# Shaping an antibody against a plant nuclease-family protein

An aspartate sits at the head of a strand in this target, an endonuclease/exonuclease/phosphatase domain-containing protein from Malvoideae. An arginine and a pair of leucines follow close behind, putting charged and greasy surfaces side by side.

Target sequence: MKVLSWNVRGLGKTQTVNRLKNSLRRSNPQVLFLMETKLNARRMERVRHMCGYRFGVDVGSVGSMGGLSIGWKPECDVRLLSYSQFHIDVVIQESETLKRRFTGFYGRPAERDRDLSWNLLRQLHSNQSMPLLVAGDFNEIMYSYEKKGRRIRPERNMVRF

Starting antibody Fv: VH: QVQLQESGPGLVKPSETLSLTCTVSGGSISSGGYYWGWIRQPPGKGLEWIGSIDSTGRTNYNPSLKSRVTISVDTSKNQFSLKMNSMTAADTAVYYCARDHSNTLPVDPNGVVTDISYWGQGTLVTVSS VL: QSALTQPPSVSGAPGQRVAISCTGSSANVKRLHLVHWYQQLPRTAPKLLIYGNDKRPSGVPDRFSGSQSGTSASLVITGLQPEDEADYFCQSLDNNLDTKVFGTGTKVTVL

Co-folded model of the target and the binder:
Amino acid sequence: MKVLSWNVRGLGKTQTVNRLKNSLRRSNPQVLFLMETKLNARRMERVRHMCGYRFGVDVGSVGSMGGLSIGWKPECDVRLLSYSQFHIDVVIQESETLKRRFTGFYGRPAERDRDLSWNLLRQLHSNQSMPLLVAGDFNEIMYSYEKKGRRIRPERNMVRF
Amino acid sequence: QVQLQESGPGLVKPSETLSLTCTVSGGSISSGGYYWGWIRQPPGKGLEWIGSIDSTGRTNYNPSLKSRVTISVDTSKNQFSLKMNSMTAADTAVYYCARDHSNTLPVDPNGVVTDISYWGQGTLVTVSS
Amino acid sequence: QSALTQPPSVSGAPGQRVAISCTGSSANVKRLHLVHWYQQLPRTAPKLLIYGNDKRPSGVPDRFSGSQSGTSASLVITGLQPEDEADYFCQSLDNNLDTKVFGTGTKVTVL
Repeated sequence: MKVLSWNVRGLGKTQTVNRLKNSLRRSNPQVLFLMETKLNARRMERVRHMCGYRFGVDVGSVGSMGGLSIGWKPECDVRLLSYSQFHIDVVIQESETLKRRFTGFYGRPAERDRDLSWNLLRQLHSNQSMPLLVAGDFNEIMYSYEKKGRRIRPERNMVRF
Repeated sequence: QVQLQESGPGLVKPSETLSLTCTVSGGSISSGGYYWGWIRQPPGKGLEWIGSIDSTGRTNYNPSLKSRVTISVDTSKNQFSLKMNSMTAADTAVYYCARDHSNTLPVDPNGVVTDISYWGQGTLVTVSS
Repeated sequence: QSALTQPPSVSGAPGQRVAISCTGSSANVKRLHLVHWYQQLPRTAPKLLIYGNDKRPSGVPDRFSGSQSGTSASLVITGLQPEDEADYFCQSLDNNLDTKVFGTGTKVTVL
């Protein structure tokens, strides 16, 4: 399963949307997670559909700040678990016997205490046994479950600086 | 305003198969974004979630019941159904259909309801010879 | 085999405060995921009362509140009213995030 995570830093301009669409043509991910969309939910839904993702969840920005979106292809069985201004948390049923959890986080150094967001994530994921992908503050993440069990990778990008 | 109504037999003999149908009105199963589910309640007891189905036919079942439960959907009739094999007296309960949870935001202007928000009236199923 | 334990009953006089606990009680539910609460009036279907630990759907009075501490959740009713007399159920997911599990139920009696 291909998952693309991207901090788009605003999708208000047509040029940025076109750049996103071109990247998606190349990678063709089954699941797309976007951060800093800077759109309300209605506008983000339209952009997500234009990018070829009819199914998804869009968390509108507060004013000009934030915004999260997750979209998935029709063949993906995705169930929403929880969301906030700073996260979207889903279960992906890839096959009858294979489940995966994806938790997308966004922390903003200027406005938010990312330690609180990380503490919540740790609480939500305690005693978790299924394959897990945690994505945050990155332009792009690709993740394969083929040889990996449940874990948060020690790739410091999820750690507060 | 979504409404759900259960239909099916009120009496089932031991070892036979229960078949119930839920008819949805005021909303469309085919539009997607929701799961549709079955919950039961033995008289005077608590609630037990049976399972759910989405508009594409994908199911999720309670593991304790999975071996004898089949949930199906007919989007052209705006209905979903429950079959439960090998019924026993312990299966006597009120059976509810419900709109299970939402993958669509927002559900209302101030928040999102991500779990069971609309319930049918329930139908009593008695298992007796 | 309920995975969530609630007290069987609680009672209070009109205007008083009552609290209902909901605790993971099995190996399959050691820590709570998001907790939802349902009110069931006599001979009626359950009604969603609190979702996502602490959020109220439109139309639910603010005298109902919820909280969650990882292994336990609580529903609090302040200013208890005669119409609050009902059964209350908590609900969460099992550790595998597959199965919706309900609490054992609590009967609230208004004296």

All structures and effects on binding here came from computer predictions, and none was measured. Antibody residues carry H: or L: for the heavy or light chain and are numbered sequentially along each, while target residues have no prefix. Each round was compared with the reference, the best design up to that point.

Round 1. On this prediction, L:L97->Y + L:D98->G would make binding weaker. In CDR-L3, the leucine had nestled among L81, V91, R101 and M130, and the aspartate had formed a salt bridge with K99. The variant could not be placed reliably, so crowding by the ring and loss of the bridge remained only possible causes.

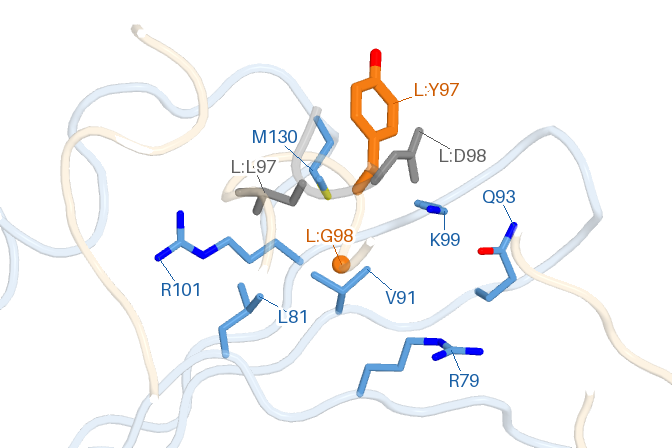
L:L97->Y + L:D98->G near L81, V91, K99 and M130, with old side chains gray, new ones orange and target residues blue. Only one of the repeated predictions is pictured each time, with dashes for its possible hydrogen bonds; the text counts only contacts that most of the models share.

Round 2. Next came L:H33->Y + L:D98->T, and predicted binding was enhanced. The CDR-L1 tyrosine lay against L81 as the histidine had, perhaps covering it better with a larger ring. The threonine replaced the K99 salt bridge with a hydrogen bond, and H:N60 gained contact with R79. Both changes entered the reference.

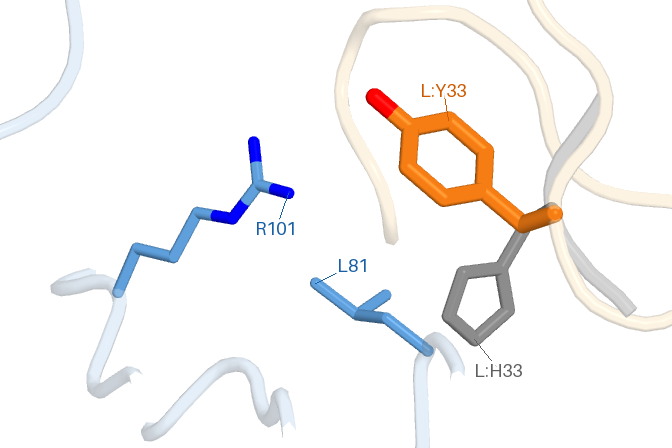
L:H33->Y beside L81 and R101, with the old binder laid onto the new pose.

Round 3. The H:H101->R + L:R31->Y mutant was expected to bind about as well as the reference. The new CDR-H3 arginine formed a salt bridge with D77 but sat near the like charge of R79. The CDR-L1 tyrosine reached S82 and L124, where the old arginine had no steady partner. The pose shifted and H:R58 lost its backbone hydrogen bonds, so gains and losses may have cancelled. Neither change was kept.

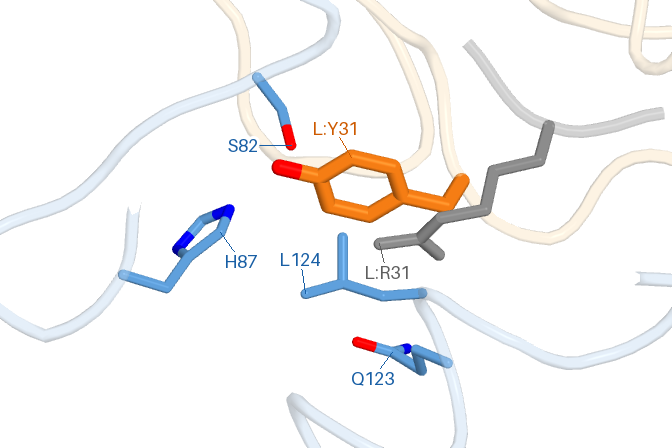
L:R31->Y with S82, H87, Q123 and L124.

Round 4. With L:G52->N + L:L93->I, predicted binding was hardly different. The CDR-L2 asparagine brushed Y83, which the glycine had not steadily reached, and the CDR-L3 isoleucine firmed up a faint contact with L81. However, the pose moved and H:R58 lost its bond to C76. The reference stayed.

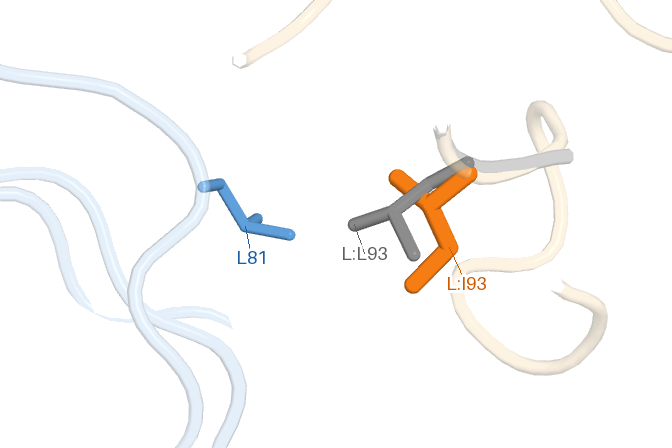
L:L93->I next to L81.

Round 5. When H:R58->T + L:L34->I was examined, predicted binding was greatly diminished. The CDR-H2 arginine had rested on D77 and hydrogen-bonded to the backbone of E75 and C76, while the CDR-L1 leucine only grazed S82. No dependable pose emerged. Threonine probably lacked the reach for those bonds, though the isoleucine may also have hurt.

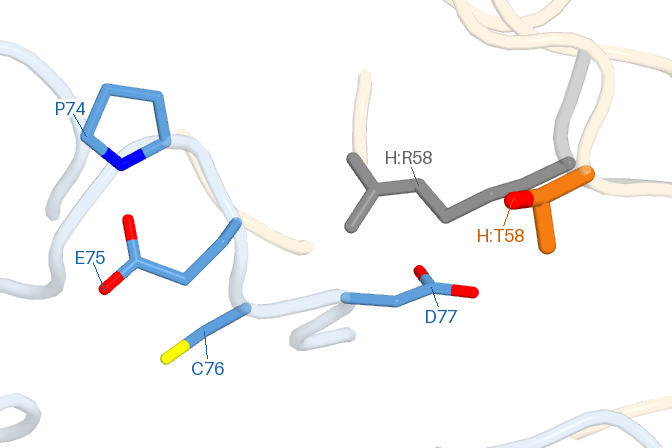
H:R58->T near P74, E75, C76 and D77, with the variant laid onto the earlier pose.

Round 6. The H:D115->N + L:Y33->H mutant was predicted to bind less avidly than the reference. Position H:115 had no steady target contact in either form, and the restored histidine still met L81. The contacts did not explain the drop, but together with round 2 it hinted at a preference for tyrosine.

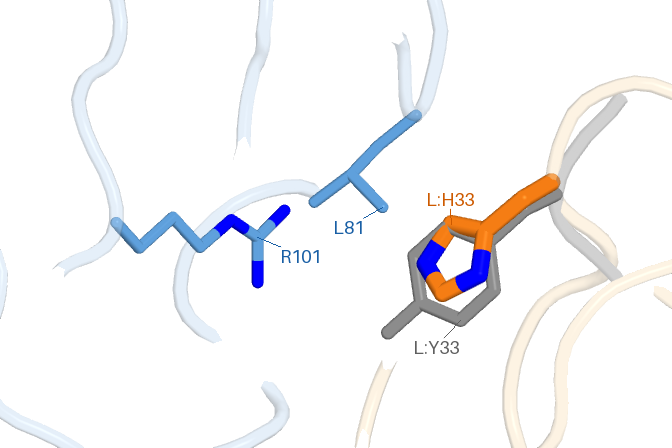
L:Y33->H beside L81 and R101.

Round 7. On this prediction, H:R58->G + H:D108->L would make binding far weaker. Glycine removed the side chain that held the E75 and C76 backbone, whereas the CDR-H3 aspartate had no steady contact to lose. Again the complex could not be modelled with confidence. Two large losses now pointed to H:R58, although it never changed alone.

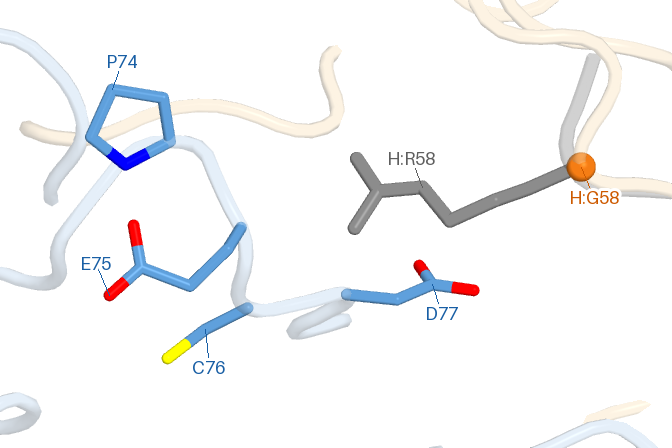
H:R58->G near E75, C76 and D77, with the variant laid onto the earlier pose.

Round 8. This round tried H:T104->I + H:L105->N in CDR-H3, and computed binding was essentially unaffected. The isoleucine skimmed G56, where threonine had no steady contact, and the asparagine traded a faint touch on V57 for a hydrogen bond to D58. The pose shifted, loosening H:R58 from C76 and H:N60 from R79, which may have offset the gain. Both changes were set aside.

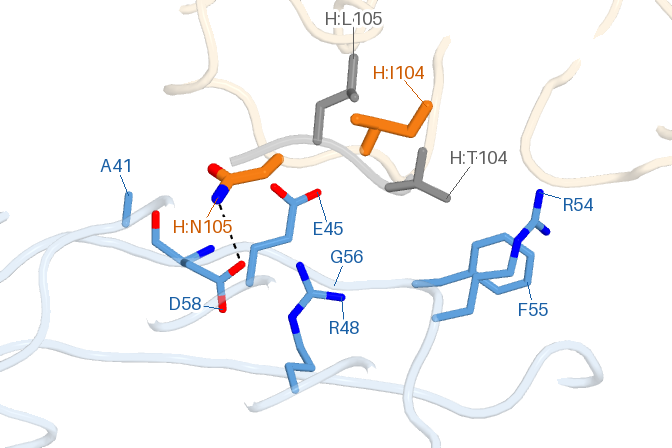
H:T104->I + H:L105->N among target residues including F55, G56 and D58.

Round 9. The H:N60->L + L:L34->I mutant was expected to bind far less avidly than the reference. The antibody took a different pose, with H:60 moving from R79 to V62 and L:34 from the edge of S82 to L80 and Y83. These new hydrophobic contacts apparently could not replace the old arrangement. The same isoleucine had featured in round 5, making it a suspect too.

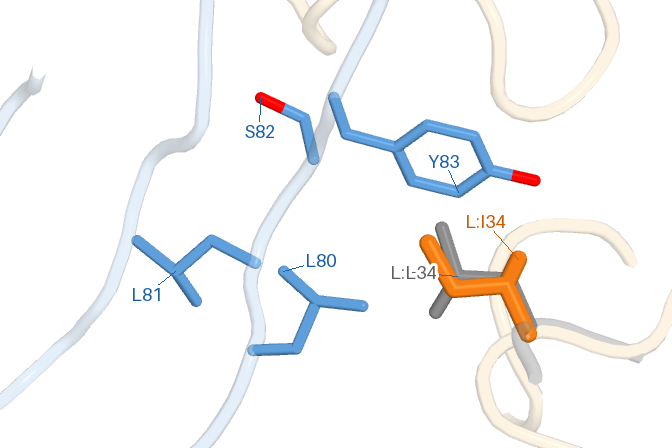
L:L34->I along L80, L81, S82 and Y83, with the old binder laid onto the new pose.

Round 10. With H:I116->G + L:R31->Y, predicted binding became stronger. The tyrosine settled against Q123 and L124, offering a broad ring where arginine had found no steady partner. H:116 had no steady contact before or after, and H:R58 and H:N60 let go of C76 and R79. Since the tyrosine brought no net gain in round 3, its companion change may have mattered. Both were carried forward.

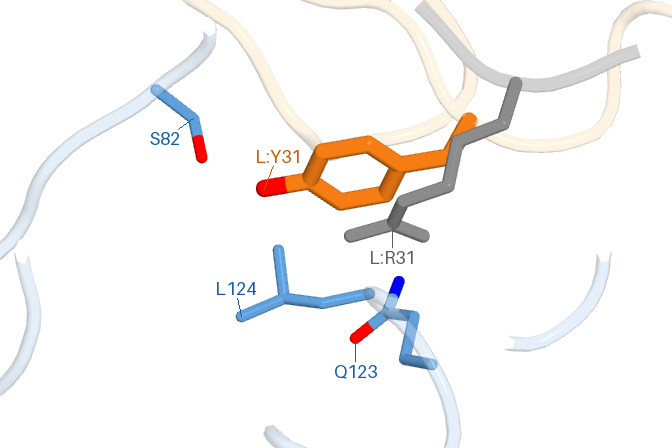
L:R31->Y near S82, Q123 and L124.

Round 11. Next was H:V107->A + L:K30->H, and modelled binding was diminished. The CDR-H3 alanine brushed A41, D58, V59 and G60, where valine had no steady contact. In CDR-L1, the lysine's contact with N127 gave way to faint touches on S126 and N127. That looser fit may have outweighed new contacts made by L:Y31 and L:L34.

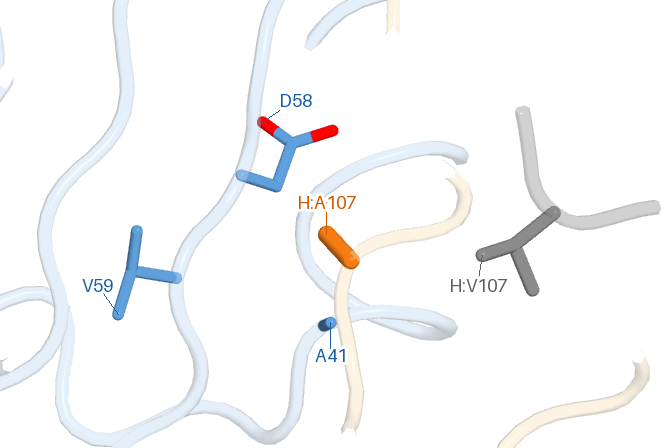
H:V107->A near A41, D58 and V59, with the old binder laid onto the new pose.

Round 12. The H:Y35->N + L:Y33->D mutant was predicted to bind much less avidly than the reference. The CDR-H1 tyrosine had hydrogen-bonded to D77 and R79 while leaning on the latter, and the light-chain tyrosine had covered L81. No reliable pose was found. Asparagine was probably too short, and aspartate's charge a poor match for leucine.

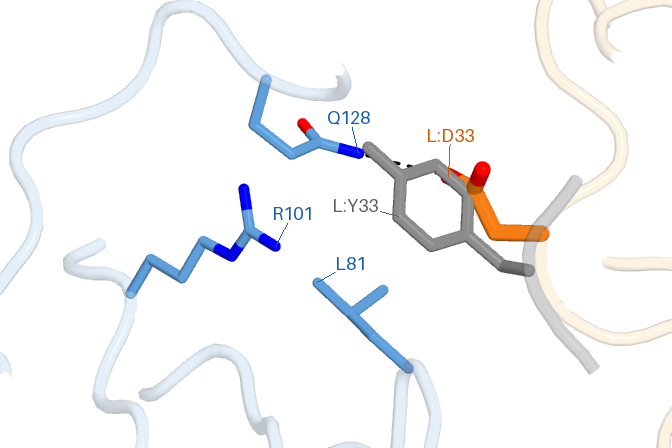
L:Y33->D with L81, R101 and Q128.

Round 13. On this prediction, H:Y35->W + H:L105->A would weaken binding. Tryptophan lay against D77 but, lacking the hydroxyl, kept neither of the tyrosine's hydrogen bonds. Alanine merely grazed G56, giving up the leucine's hydrophobic contacts with L80 and Y83. H:N60 also lost a bond to Q93, so several causes were plausible.

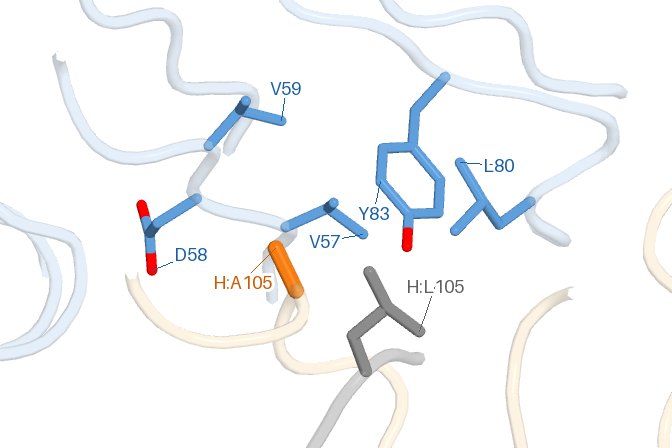
H:L105->A near V57, D58, L80 and Y83.

Round 14. Then came H:Y35->G + H:S102->W, and computed binding was reduced. Glycine gave up the contacts with D77 and R79, while the CDR-H3 tryptophan only just reached L80 from a position with no steady contact before. Every replacement of H:Y35 had accompanied a loss, suggesting that both its ring and its hydroxyl were useful.

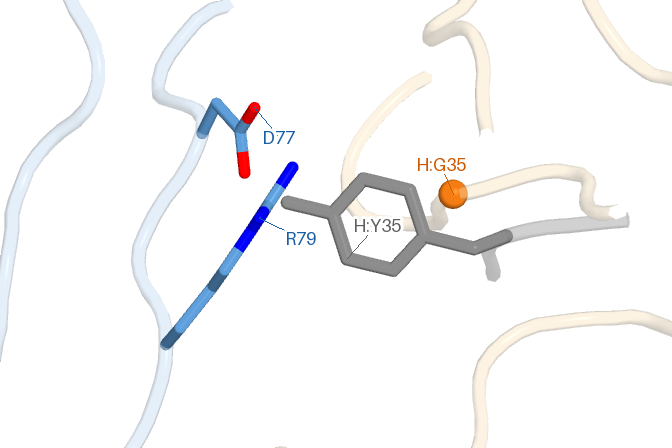
H:Y35->G opposite D77 and R79.

Round 15. The H:G32->A + H:D108->Q mutant was expected to bind much as the reference did. In CDR-H1, alanine's methyl group firmed up a slight touch on F55, while glutamine lost the aspartate's marginal contact with R42. Both effects seemed too small to matter, and the reference stood.

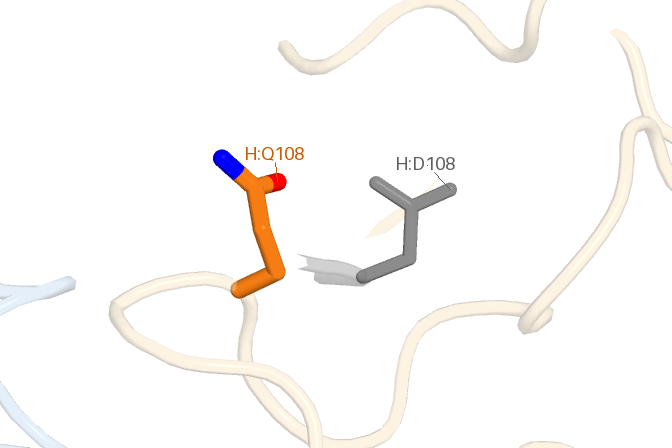
H:D108->Q, with the old binder laid onto the new pose and no target residue close enough to draw.

Round 16. With H:G32->R + H:D54->F, predicted binding was stronger. Where glycine had skimmed F55, arginine lay along P74 and formed a salt bridge with E75. In CDR-H2, phenylalanine replaced a negative charge close to D77 with a ring spread over E75, C76 and D77. H:R58 moved toward Q93 and the E94 backbone, and H:Y34 bonded to R54. Better charge matching was a likely reason, though neither change was tested alone. Both were kept.

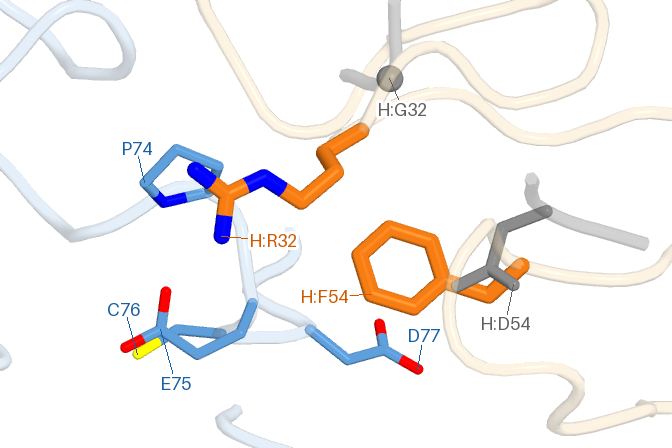
H:D54->F + H:G32->R against P74, E75, C76 and D77.

That design was the best overall, with a confidently modelled interface and far better predicted binding than the start. It carried H:G32->R + H:D54->F + H:I116->G + L:R31->Y + L:H33->Y + L:D98->T.

Final antibody: VH: QVQLQESGPGLVKPSETLSLTCTVSGGSISSRGYYWGWIRQPPGKGLEWIGSIFSTGRTNYNPSLKSRVTISVDTSKNQFSLKMNSMTAADTAVYYCARDHSNTLPVDPNGVVTDGSYWGQGTLVTVSS VL: QSALTQPPSVSGAPGQRVAISCTGSSANVKYLYLVHWYQQLPRTAPKLLIYGNDKRPSGVPDRFSGSQSGTSASLVITGLQPEDEADYFCQSLDNNLTTKVFGTGTKVTVL

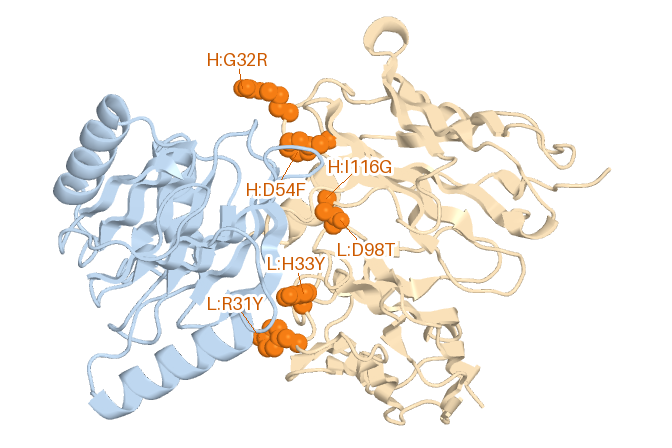
The final complex, with the target pale blue, the binder pale orange and side chains that differ from the start as orange spheres.

What does this target want? Because changes came in pairs, single positions carry some doubt. Around the acidic E75 and D77, the predictions favor arginines at H:32 and H:58, an uncharged ring at H:54 and a hydrogen-bonding tyrosine at H:35, with asparagine at H:60 to meet nearby Q93. Along L80 to Y83, they favor tyrosines at L:31 and L:33 and leucines at L:34, L:97 and H:105, although asparagine was tolerated at H:105. The salt bridge to K99 appears dispensable.

The predictions argue against shortening H:R58, replacing H:Y35, putting isoleucine at L:34, or placing an aspartate against D77 or L81. Extra contacts were no guarantee of a gain, especially when the pose moved to make them.